# Nanobody design against a rotifer MIT domain-containing protein

The target was an MIT domain-containing protein from Rotaria sp. Silwood2, possibly just one domain of it. Its site was mostly helical, with hydrophobic side chains lying among acidic and basic ones.

Target sequence: MNSTEKAVEKLTGKIRHDLAMLYRQEAEHALNEQDDRITAKRLFAKSAKCYELLANETREKVKQYETTQRP

Starting nanobody (VHH): QVQLQESGGGLVQAGGSLRLSCAASGSVSRINIMGWYRQAPGKQRELLASITSLGSTYYADSVKDRFTISRDNAKNTVYLQINSLKPEDTAVYYCNSINFNYNGRSEDYWGQGTQVTVSS

The predicted pose of the binder on its target:
């Protein structure tokens, strides 16, 4: 990941969700309009990684509320 | 392969406003994140705002109540409205585009910067 992409890693979940959707849309374009299965597979994997990261962030919020409750 | 041209900077009195523009030309990818950064002398470049090609935005806490990023996809142009300017906002403001290619890698493009000077 380049230095500029690292700087935007602090993006909100909304921006990461947009990237997941954009990667998926480009994967579909590569497959359906260019029959480029290698590129499509790579872009689908990028989309899946974005969704995985979003899910992990959500799971961490569950842990936060469990640990911040008063005794 | 992508050129960014900034405009709209200048000298403004404290409390004033400016609208910065950044026009992108060349092979602009469908997946991109455009943004605005600034750098004052002796300081690190800081991210102010970003906007995706789908329109979702991010703002740094220091500016989120005064700055607004927007884009016009038909013109490949991104704007930064900067209001209630303070002398501390004096800096060179840079436009950036992160373009994502077919293999999912990204490439950065930067404008030359536009000076914003806020006088008291």
């Amino acid at each position: 990941m380049n230095s500029t992409e690292k700087a935007v890693e602090k993006l909100t979940g909304k921006i990461r969700h947009d990237l997941a959707m954009l990667y998926r849309q480009e994967a579909e374009h590569a497959l359906n309009e260019q029959d480029d299965r290698i590129t499509a597979k790579r872009l689908f994997a990028k989309s899946a990684k974005c969704y995985e990261l979003l899910a992990n962030e959500t799971r961490e919020k569950v842990k936060q509320y469990e640990t911040t409750q008063r005794p | 392969q992508v050129q960014l041209q900034e405009s709209g900077g200048g000298l403004v009195q404290a409390g004033g406003s400016l609208r910065l523009s950044c026009a992108a030309s060349g092979s602009v990818s469908r997946i991109n994140i455009m943004g605005w950064y600034r750098q004052a002398p002796g300081k690190q470049r800081e991210l102010l705002a970003s906007i995706t090609s789908l329109g979702s935005t991010y703002y740094a806490d220091s500016v989120k109540d005064r700055f607004t990023i927007s884009r016009d996809n038909a013109k490949n142009t991104v704007y930064l409205q900067i209001n209630s300017l303070k002398p501390e906002d004096t800096a060179v403001y840079y436009c950036n585009s992160i373009n994502f290619n077919y293999n999912g890698r990204s490439e950065d493009y930067w404008g030359q910067g536009t000076q914003v000077t806020v006088s008291s």

All structures and outcomes here were computed from models of the binding interface, not measured. Numbering is sequential along each chain rather than following an antibody scheme. Each step made its swaps in the binder, starting from the best design so far, and only improvements were carried forward.

## CDR2 and the base of CDR3

The first step scored leucine 54 to methionine, asparagine 96 to phenylalanine and isoleucine 98 to valine; the predicted verdict was detrimental. Binder Leu54 had rested against target Asp18, Met21 and Leu22, while binder Ile98 had met target Thr4 and Val8. The variant could not be placed reliably, so its contacts offered no explanation.

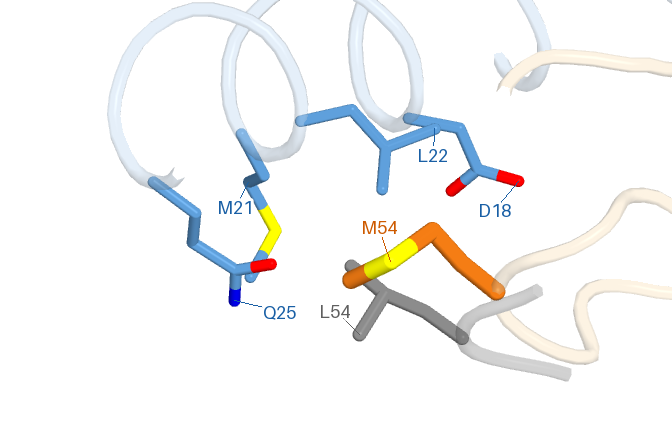
Leucine 54 to methionine near target Asp18, Met21 and Leu22, with the old side chain gray, the new one orange and target residues blue. Dashes in these pictures mark polar contacts in a single prediction; the text counts only contacts that most of the models share.

Next came asparagine 96 to glutamine with asparagine 101 to tryptophan. Predicted verdict: a loss. Binder Asn96 had only grazed target Thr4, and binder Asn101 had made no lasting contact. Although neither had contributed much directly, enlarging both left the pose uncertain.

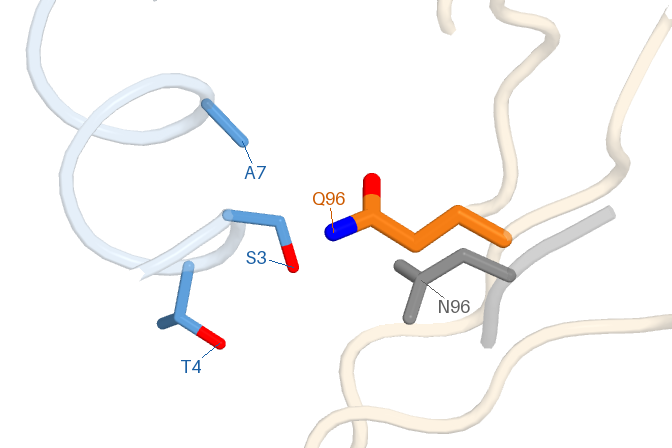
Asparagine 96 to glutamine beside target Ser3, Thr4 and Ala7.

## The CDR3 tip and the CDR2 turn

With asparagine 103 to tyrosine, the binder's predicted engagement with the target was enhanced. The asparagine had just reached target Arg42, whereas the tyrosine lay against it and hydrogen-bonded to target Thr39. A ring offers a broad face to arginine and a hydroxyl adds polar reach, which probably explained the gain. The swap was kept.

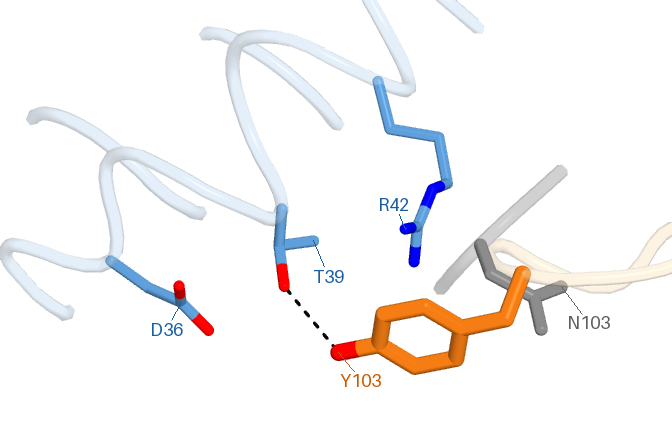
Asparagine 103 to tyrosine among target Asp36, Thr39 and Arg42.

The binder with serine 53 to alanine, tyrosine 103 to aspartate and serine 106 to alanine was a weaker predicted hit than the best design so far. The pose shifted, with binder Ala53 meeting target Leu22 and binder Ala106 forming a backbone hydrogen bond to target Ser3. Binder Asp103 lost the bond to target Thr39 and hardly reached Arg42, so removing the ring may have outweighed the new contacts.

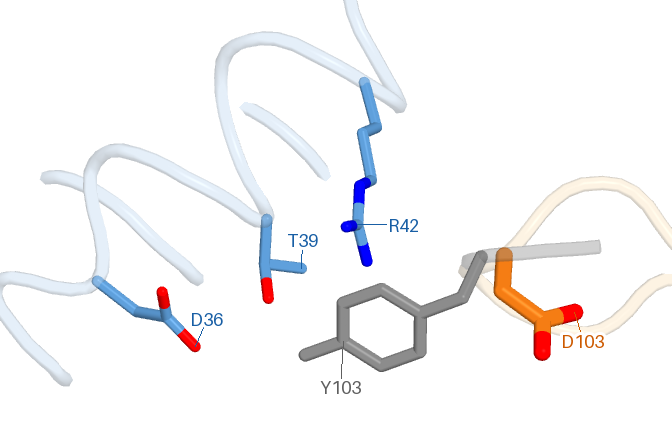
Tyrosine 103 to aspartate near target Asp36, Thr39 and Arg42.

A variant combining serine 53 to glycine, leucine 54 to arginine and aspartate 108 to asparagine was scored; the computed verdict was detrimental. Binder Arg54 retained leucine's partners and added a salt bridge to target Asp18. Binder Asn108, however, gave up packing against target Met1 and Thr4 and the hydrogen bond to the latter. That loss, or glycine's flexibility, could have offset the salt bridge.

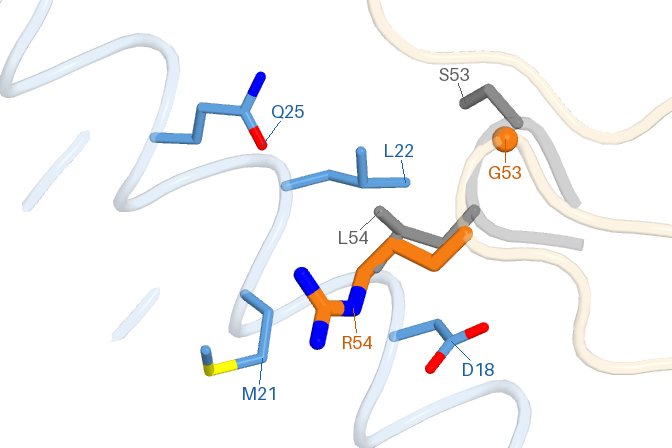
Leucine 54 to arginine and serine 53 to glycine by target Asp18, Met21 and Leu22.

The next step scored isoleucine 98 to valine, tyrosine 102 to phenylalanine and tyrosine 103 to leucine. Predicted verdict: a large loss. Binder Tyr102 had hydrogen-bonded to target Glu26 and leaned on Thr39 and Leu43, while binder Tyr103 had bonded to target Thr39. Removing both hydroxyls plausibly hurt, but no dependable pose emerged to confirm it.

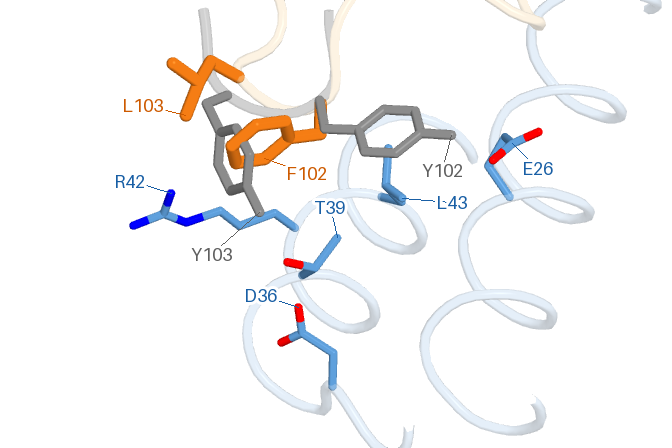
Tyrosine 102 to phenylalanine and tyrosine 103 to leucine near target Glu26, Thr39 and Arg42.

## The target's N-terminal helix and Asp18

When the binder took on threonine 52 to serine, serine 106 to alanine and aspartate 108 to glutamine, its modelled engagement was enhanced. Binder Ser52 let go of target Ile15 but kept the hydrogen bond to Asp18, and binder Gln108 preserved the one to target Thr4. Binder Ala106 lost serine's bond to target Glu5. Elsewhere, binder Ile33 and Phe100 gained contacts with target Leu11 and Val8, respectively, suggesting a closer hydrophobic fit. All three swaps were carried forward, with none singled out as the cause.

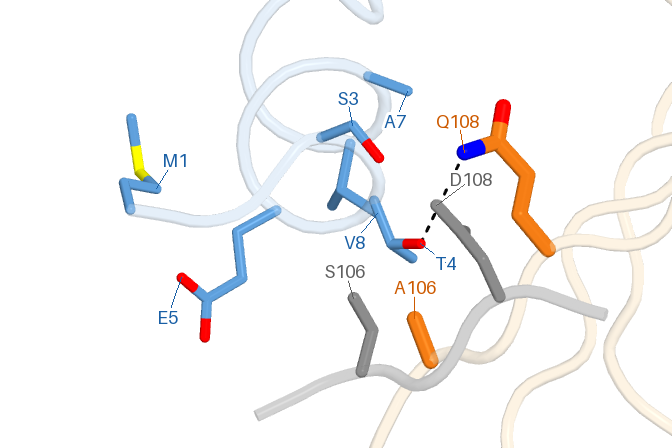
Aspartate 108 to glutamine and serine 106 to alanine beside target Thr4, Glu5 and Val8.

With serine 53 to tyrosine, isoleucine 98 to leucine and glutamine 108 to phenylalanine, the binder was a far weaker predicted hit than the best design so far. Binder Tyr53 only brushed target Leu22, as serine had, and binder Leu98 settled against target Val8. Binder Phe108 covered target Thr4 and Ala7, but its ring could not replace glutamine's hydrogen bond, one possible source of the drop.

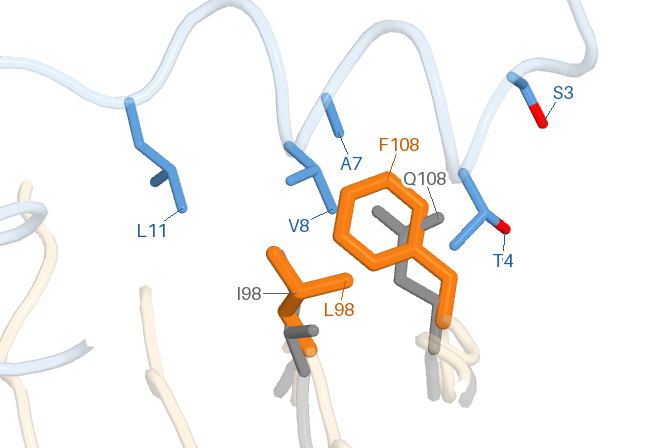
Glutamine 108 to phenylalanine and isoleucine 98 to leucine near target Thr4, Ala7 and Val8.

Serine 52 to histidine, serine 56 to threonine and tyrosine 103 to serine were scored together; the predicted verdict was strongly detrimental. Binder Ser52 and Ser56 had both hydrogen-bonded to target Asp18, and binder Tyr103 had rested on target Thr39. Larger residues may have crowded the aspartate, although the variant's placement was too uncertain to tell.

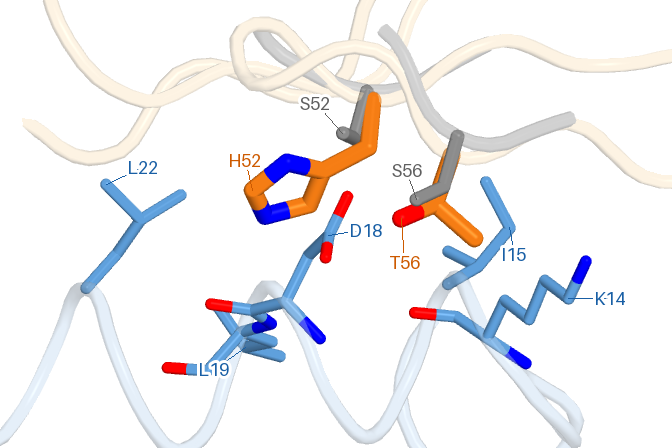
Serine 52 to histidine and serine 56 to threonine, laid onto the earlier pose near target Lys14, Ile15 and Asp18.

## The target's basic patch and the Ile15 region

The following step scored isoleucine 98 to leucine with arginine 105 to aspartate. Computed verdict: a gain. Binder Arg105 had lacked a stable partner, but the aspartate formed salt bridges with target Arg42 and Lys46. Binder Leu98 sat against target Ala7, which isoleucine had only skimmed. Reversing the charge beside a basic patch was a plausible benefit, though neither swap was tested alone. Both were kept.

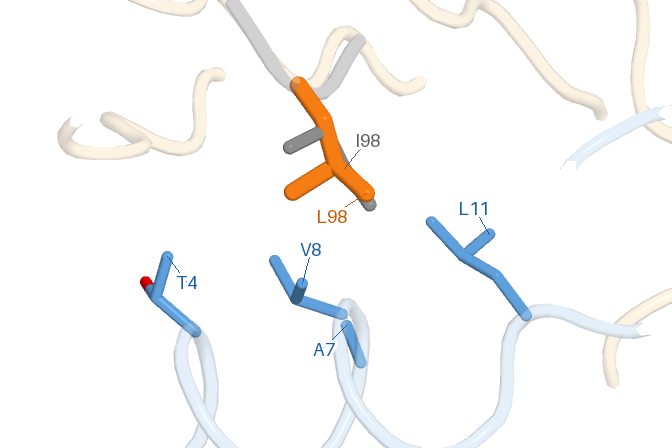
Isoleucine 98 to leucine among target Thr4, Ala7, Val8 and Leu11.

With serine 50 to threonine and serine 56 to leucine, engagement was predicted to be severely impaired. Binder Ser50 had lightly touched target Ile15, while binder Ser56 had lain against target Lys14 and bonded to Asp18. Both swaps added bulk where there may have been little room, and no trustworthy pose resulted.

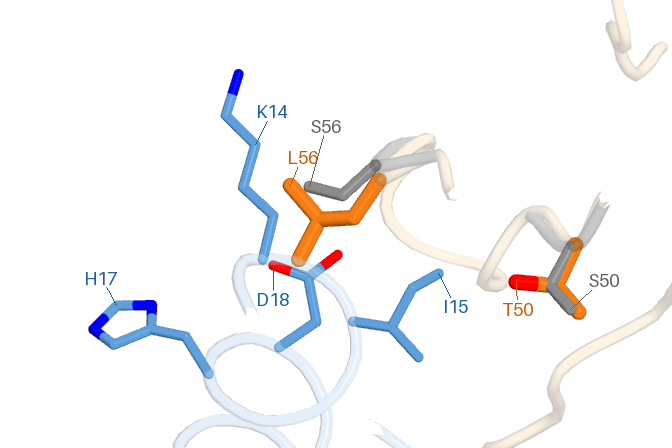
Serine 56 to leucine and serine 50 to threonine, laid onto the earlier pose by target Lys14, Ile15 and Asp18.

The binder carrying isoleucine 51 to methionine, tyrosine 103 to aspartate and aspartate 105 to alanine was a weaker modelled hit than the best design so far. Binder position 51 stayed at the fringe of target Ile15. Binder Asp103 formed a salt bridge with target Arg42, but binder Ala105 lost the bridges to target Arg42 and Lys46. The acid seemed better placed at 105, where it reached both.

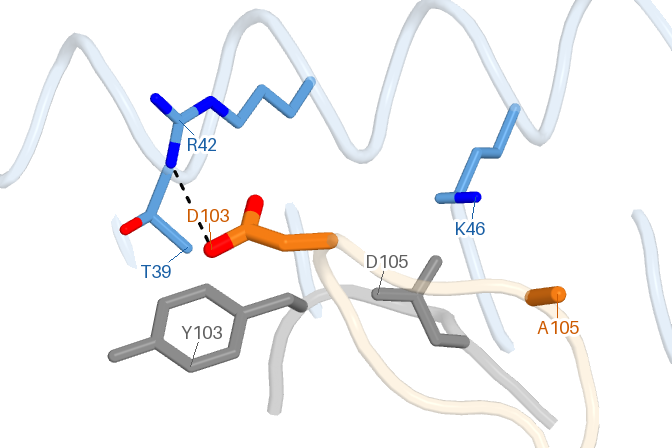
Tyrosine 103 to aspartate and aspartate 105 to alanine near target Thr39, Arg42 and Lys46.

## The hydrophobic centre

Tyrosine 58 to lysine, leucine 98 to phenylalanine and phenylalanine 100 to leucine were scored as one variant; the computed verdict was strongly detrimental. Binder Phe100 had spanned target Val8, Leu19 and Tyr23, with binder Leu98 on target Ala7. Exchanging the ring and the branched chain may have spoiled that fit, but without a reliable pose the new lysine could not be ruled out.

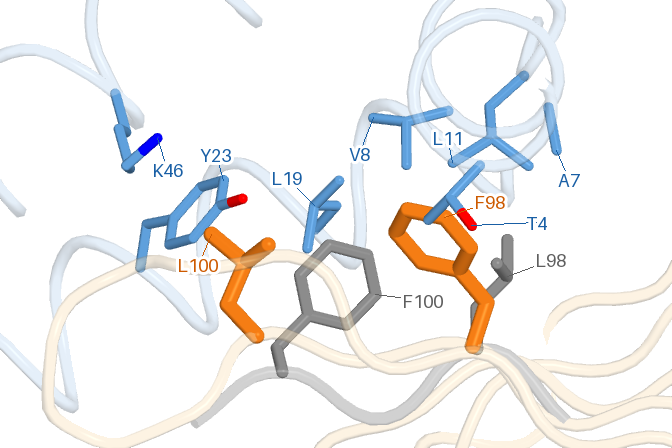
Phenylalanine 100 to leucine and leucine 98 to phenylalanine, laid onto the earlier pose near target Ala7, Val8, Leu19 and Tyr23.

Leucine 54 to histidine was then paired with tyrosine 58 to phenylalanine. Predicted verdict: a large loss. Binder Leu54 had pressed against target Asp18 and Leu22, whereas binder Tyr58 had scarcely met target Thr12 and Ile15. A polar histidine might have suited target Leu22 poorly, but the modelled complex was too uncertain to separate the swaps.

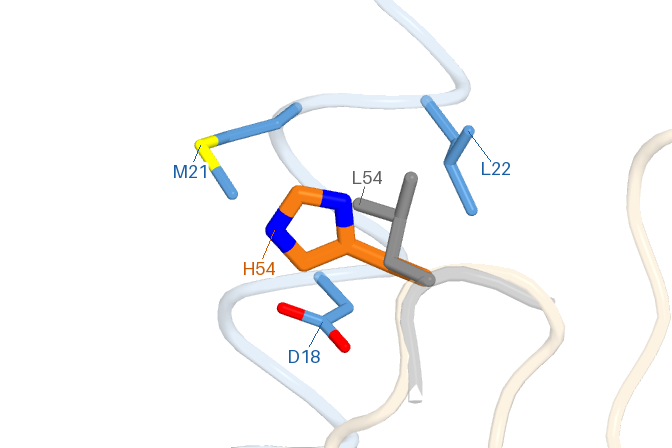
Leucine 54 to histidine, laid onto the earlier pose beside target Asp18, Met21 and Leu22.

## Polar contacts around the centre

Once the binder took on glycine 104 to serine and glutamine 108 to methionine, its expected engagement was impaired. Binder Gly104 had made a backbone hydrogen bond to target Tyr23, while the serine merely grazed target Lys46. Binder Met108 lay along target Ser3 and Thr4 without glutamine's hydrogen bond. These losses may have mattered, as may the move of binder Tyr102 from target Asp36 to Glu26.

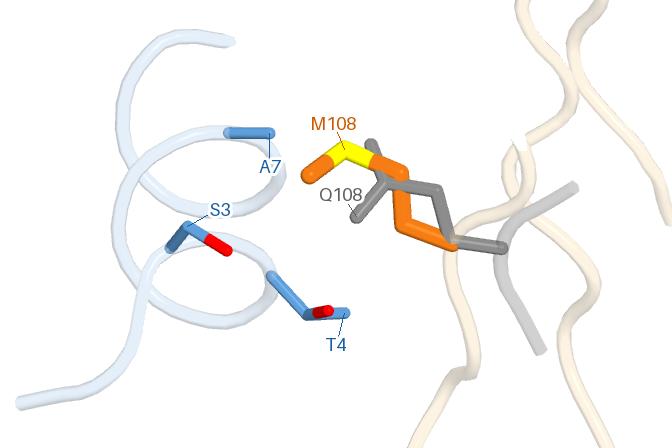
Glutamine 108 to methionine near target Ser3, Thr4 and Ala7.

The binder with arginine 30 to lysine, serine 52 to aspartate and glycine 104 to glutamate was a weaker predicted hit than the best design so far. Binder Lys30 kept the salt bridge to target Glu26, and the backbone bond at binder position 104 moved from target Tyr23 to Lys46. Binder Asp52 sat close to target Asp18, and binder Asp105 approached target Glu5, so repulsion between acids was a likely cost.

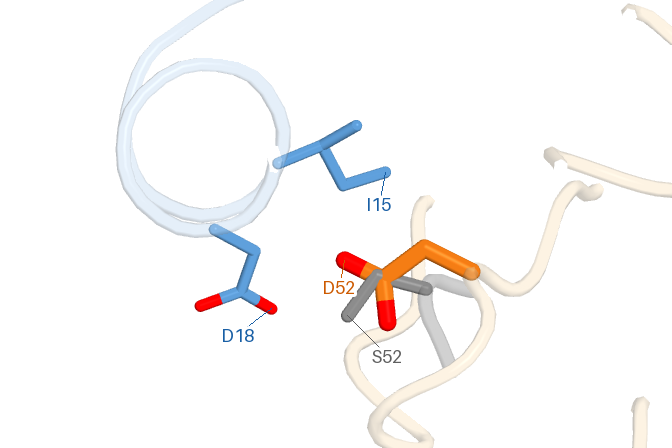
Serine 52 to aspartate beside target Ile15 and Asp18.

Serine 50 to alanine was scored alone; the predicted verdict was strongly detrimental. A faint contact with target Ile15 became an equally faint one with Leu11, which did not explain so large a drop. Farther away, binder Gln108 lost its hydrogen bond to target Thr4 and binder Tyr102 its packing against target Asp36, hinting that the serine supported the interface indirectly.

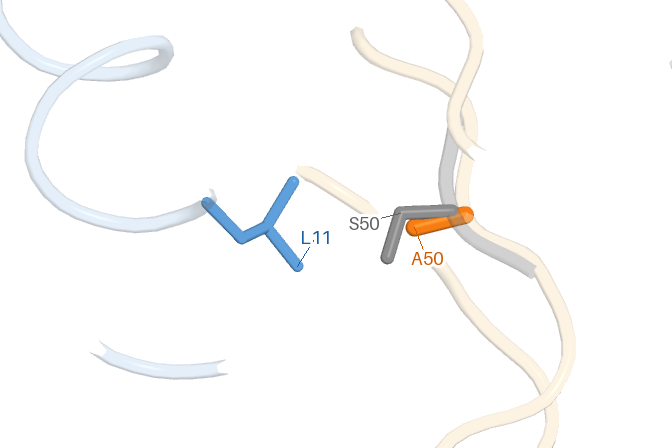
Serine 50 to alanine near target Leu11, with the old binder laid onto the new pose.

## The CDR2 edge and the target's Asp36 loop

With serine 56 to alanine and tyrosine 102 to arginine, predicted engagement was roughly preserved. Binder Ala56 nestled against target Lys14, Ile15 and Asp18, bonding to the aspartate through the backbone. Binder Arg102 exchanged tyrosine's contacts with target Ala30, Asp36 and Thr39 for a hydrogen bond to Gln34 and a salt bridge to Asp36. The trades appeared to balance, and neither swap was kept.

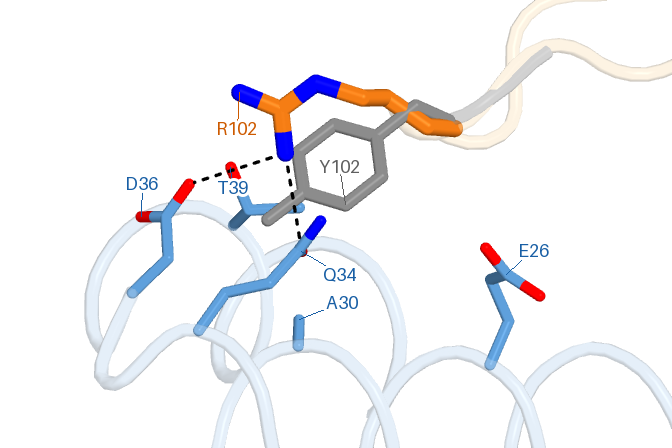
Tyrosine 102 to arginine among target Ala30, Gln34, Asp36 and Thr39.

The binder bearing serine 56 to phenylalanine, tyrosine 102 to asparagine and glycine 104 to tryptophan was a far weaker computed hit than the best design so far. The old residues had hydrogen-bonded to target Asp18, Asp36 and Tyr23, respectively. Large rings at two small positions may have obstructed the fit, though no credible pose was available to show it.

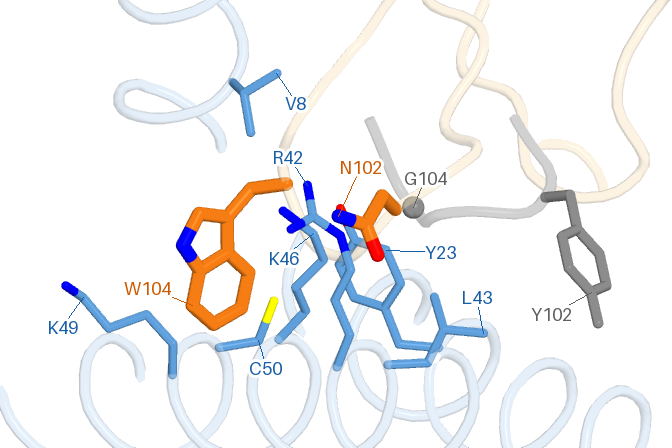
Glycine 104 to tryptophan and tyrosine 102 to asparagine, laid onto the earlier pose near target Tyr23, Arg42, Leu43 and Lys46.

## The whole interface

The overall best design combined threonine 52 to serine, isoleucine 98 to leucine, asparagine 103 to tyrosine, arginine 105 to aspartate, serine 106 to alanine and aspartate 108 to glutamine. It was predicted to be far better than the start, and its interface was modelled with confidence.

Final nanobody: QVQLQESGGGLVQAGGSLRLSCAASGSVSRINIMGWYRQAPGKQRELLASISSLGSTYYADSVKDRFTISRDNAKNTVYLQINSLKPEDTAVYYCNSLNFNYYGDAEQYWGQGTQVTVSS

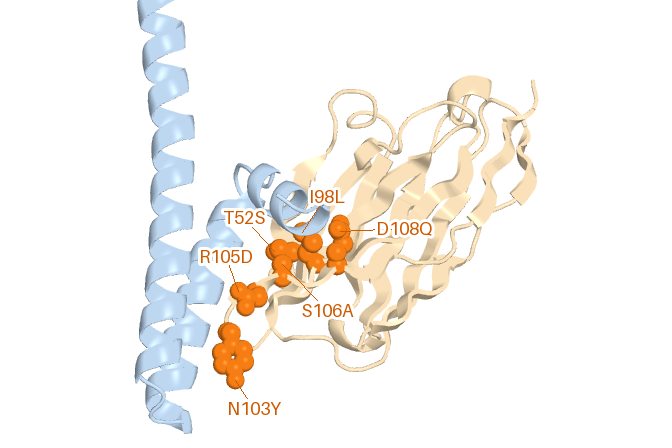
The final complex, with the target pale blue, the binder pale orange and side chains that differ from the start as orange spheres.

The predictions favored a hydrophobic centre ringed by matched polar groups. Binder Ile31, Ile33, Leu54, Leu98 and Phe100 covered the target's Ala7, Val8, Leu11, Ile15, Leu19, Leu22 and Tyr23. Around them, the favored binder had a positive residue at 30 facing target Glu26, an acid at 105 facing target Arg42 and Lys46, and a hydrogen-bonding side chain at 108 for target Thr4. Small, uncharged residues at binder positions 52 and 56 suited target Asp18. At the CDR3 tip, tyrosine at 103 was the only gain isolated by a single swap, while either tyrosine or arginine at 102 could engage target Asp36.

The predictions also favored retaining binder Ser50 despite its slight contact. With less certainty, because those swaps came in groups, they argued against bulk at binder positions 52, 56 and 104, an acid beside target Asp18, and trading the hydrogen bond at binder position 108 for hydrophobic packing alone.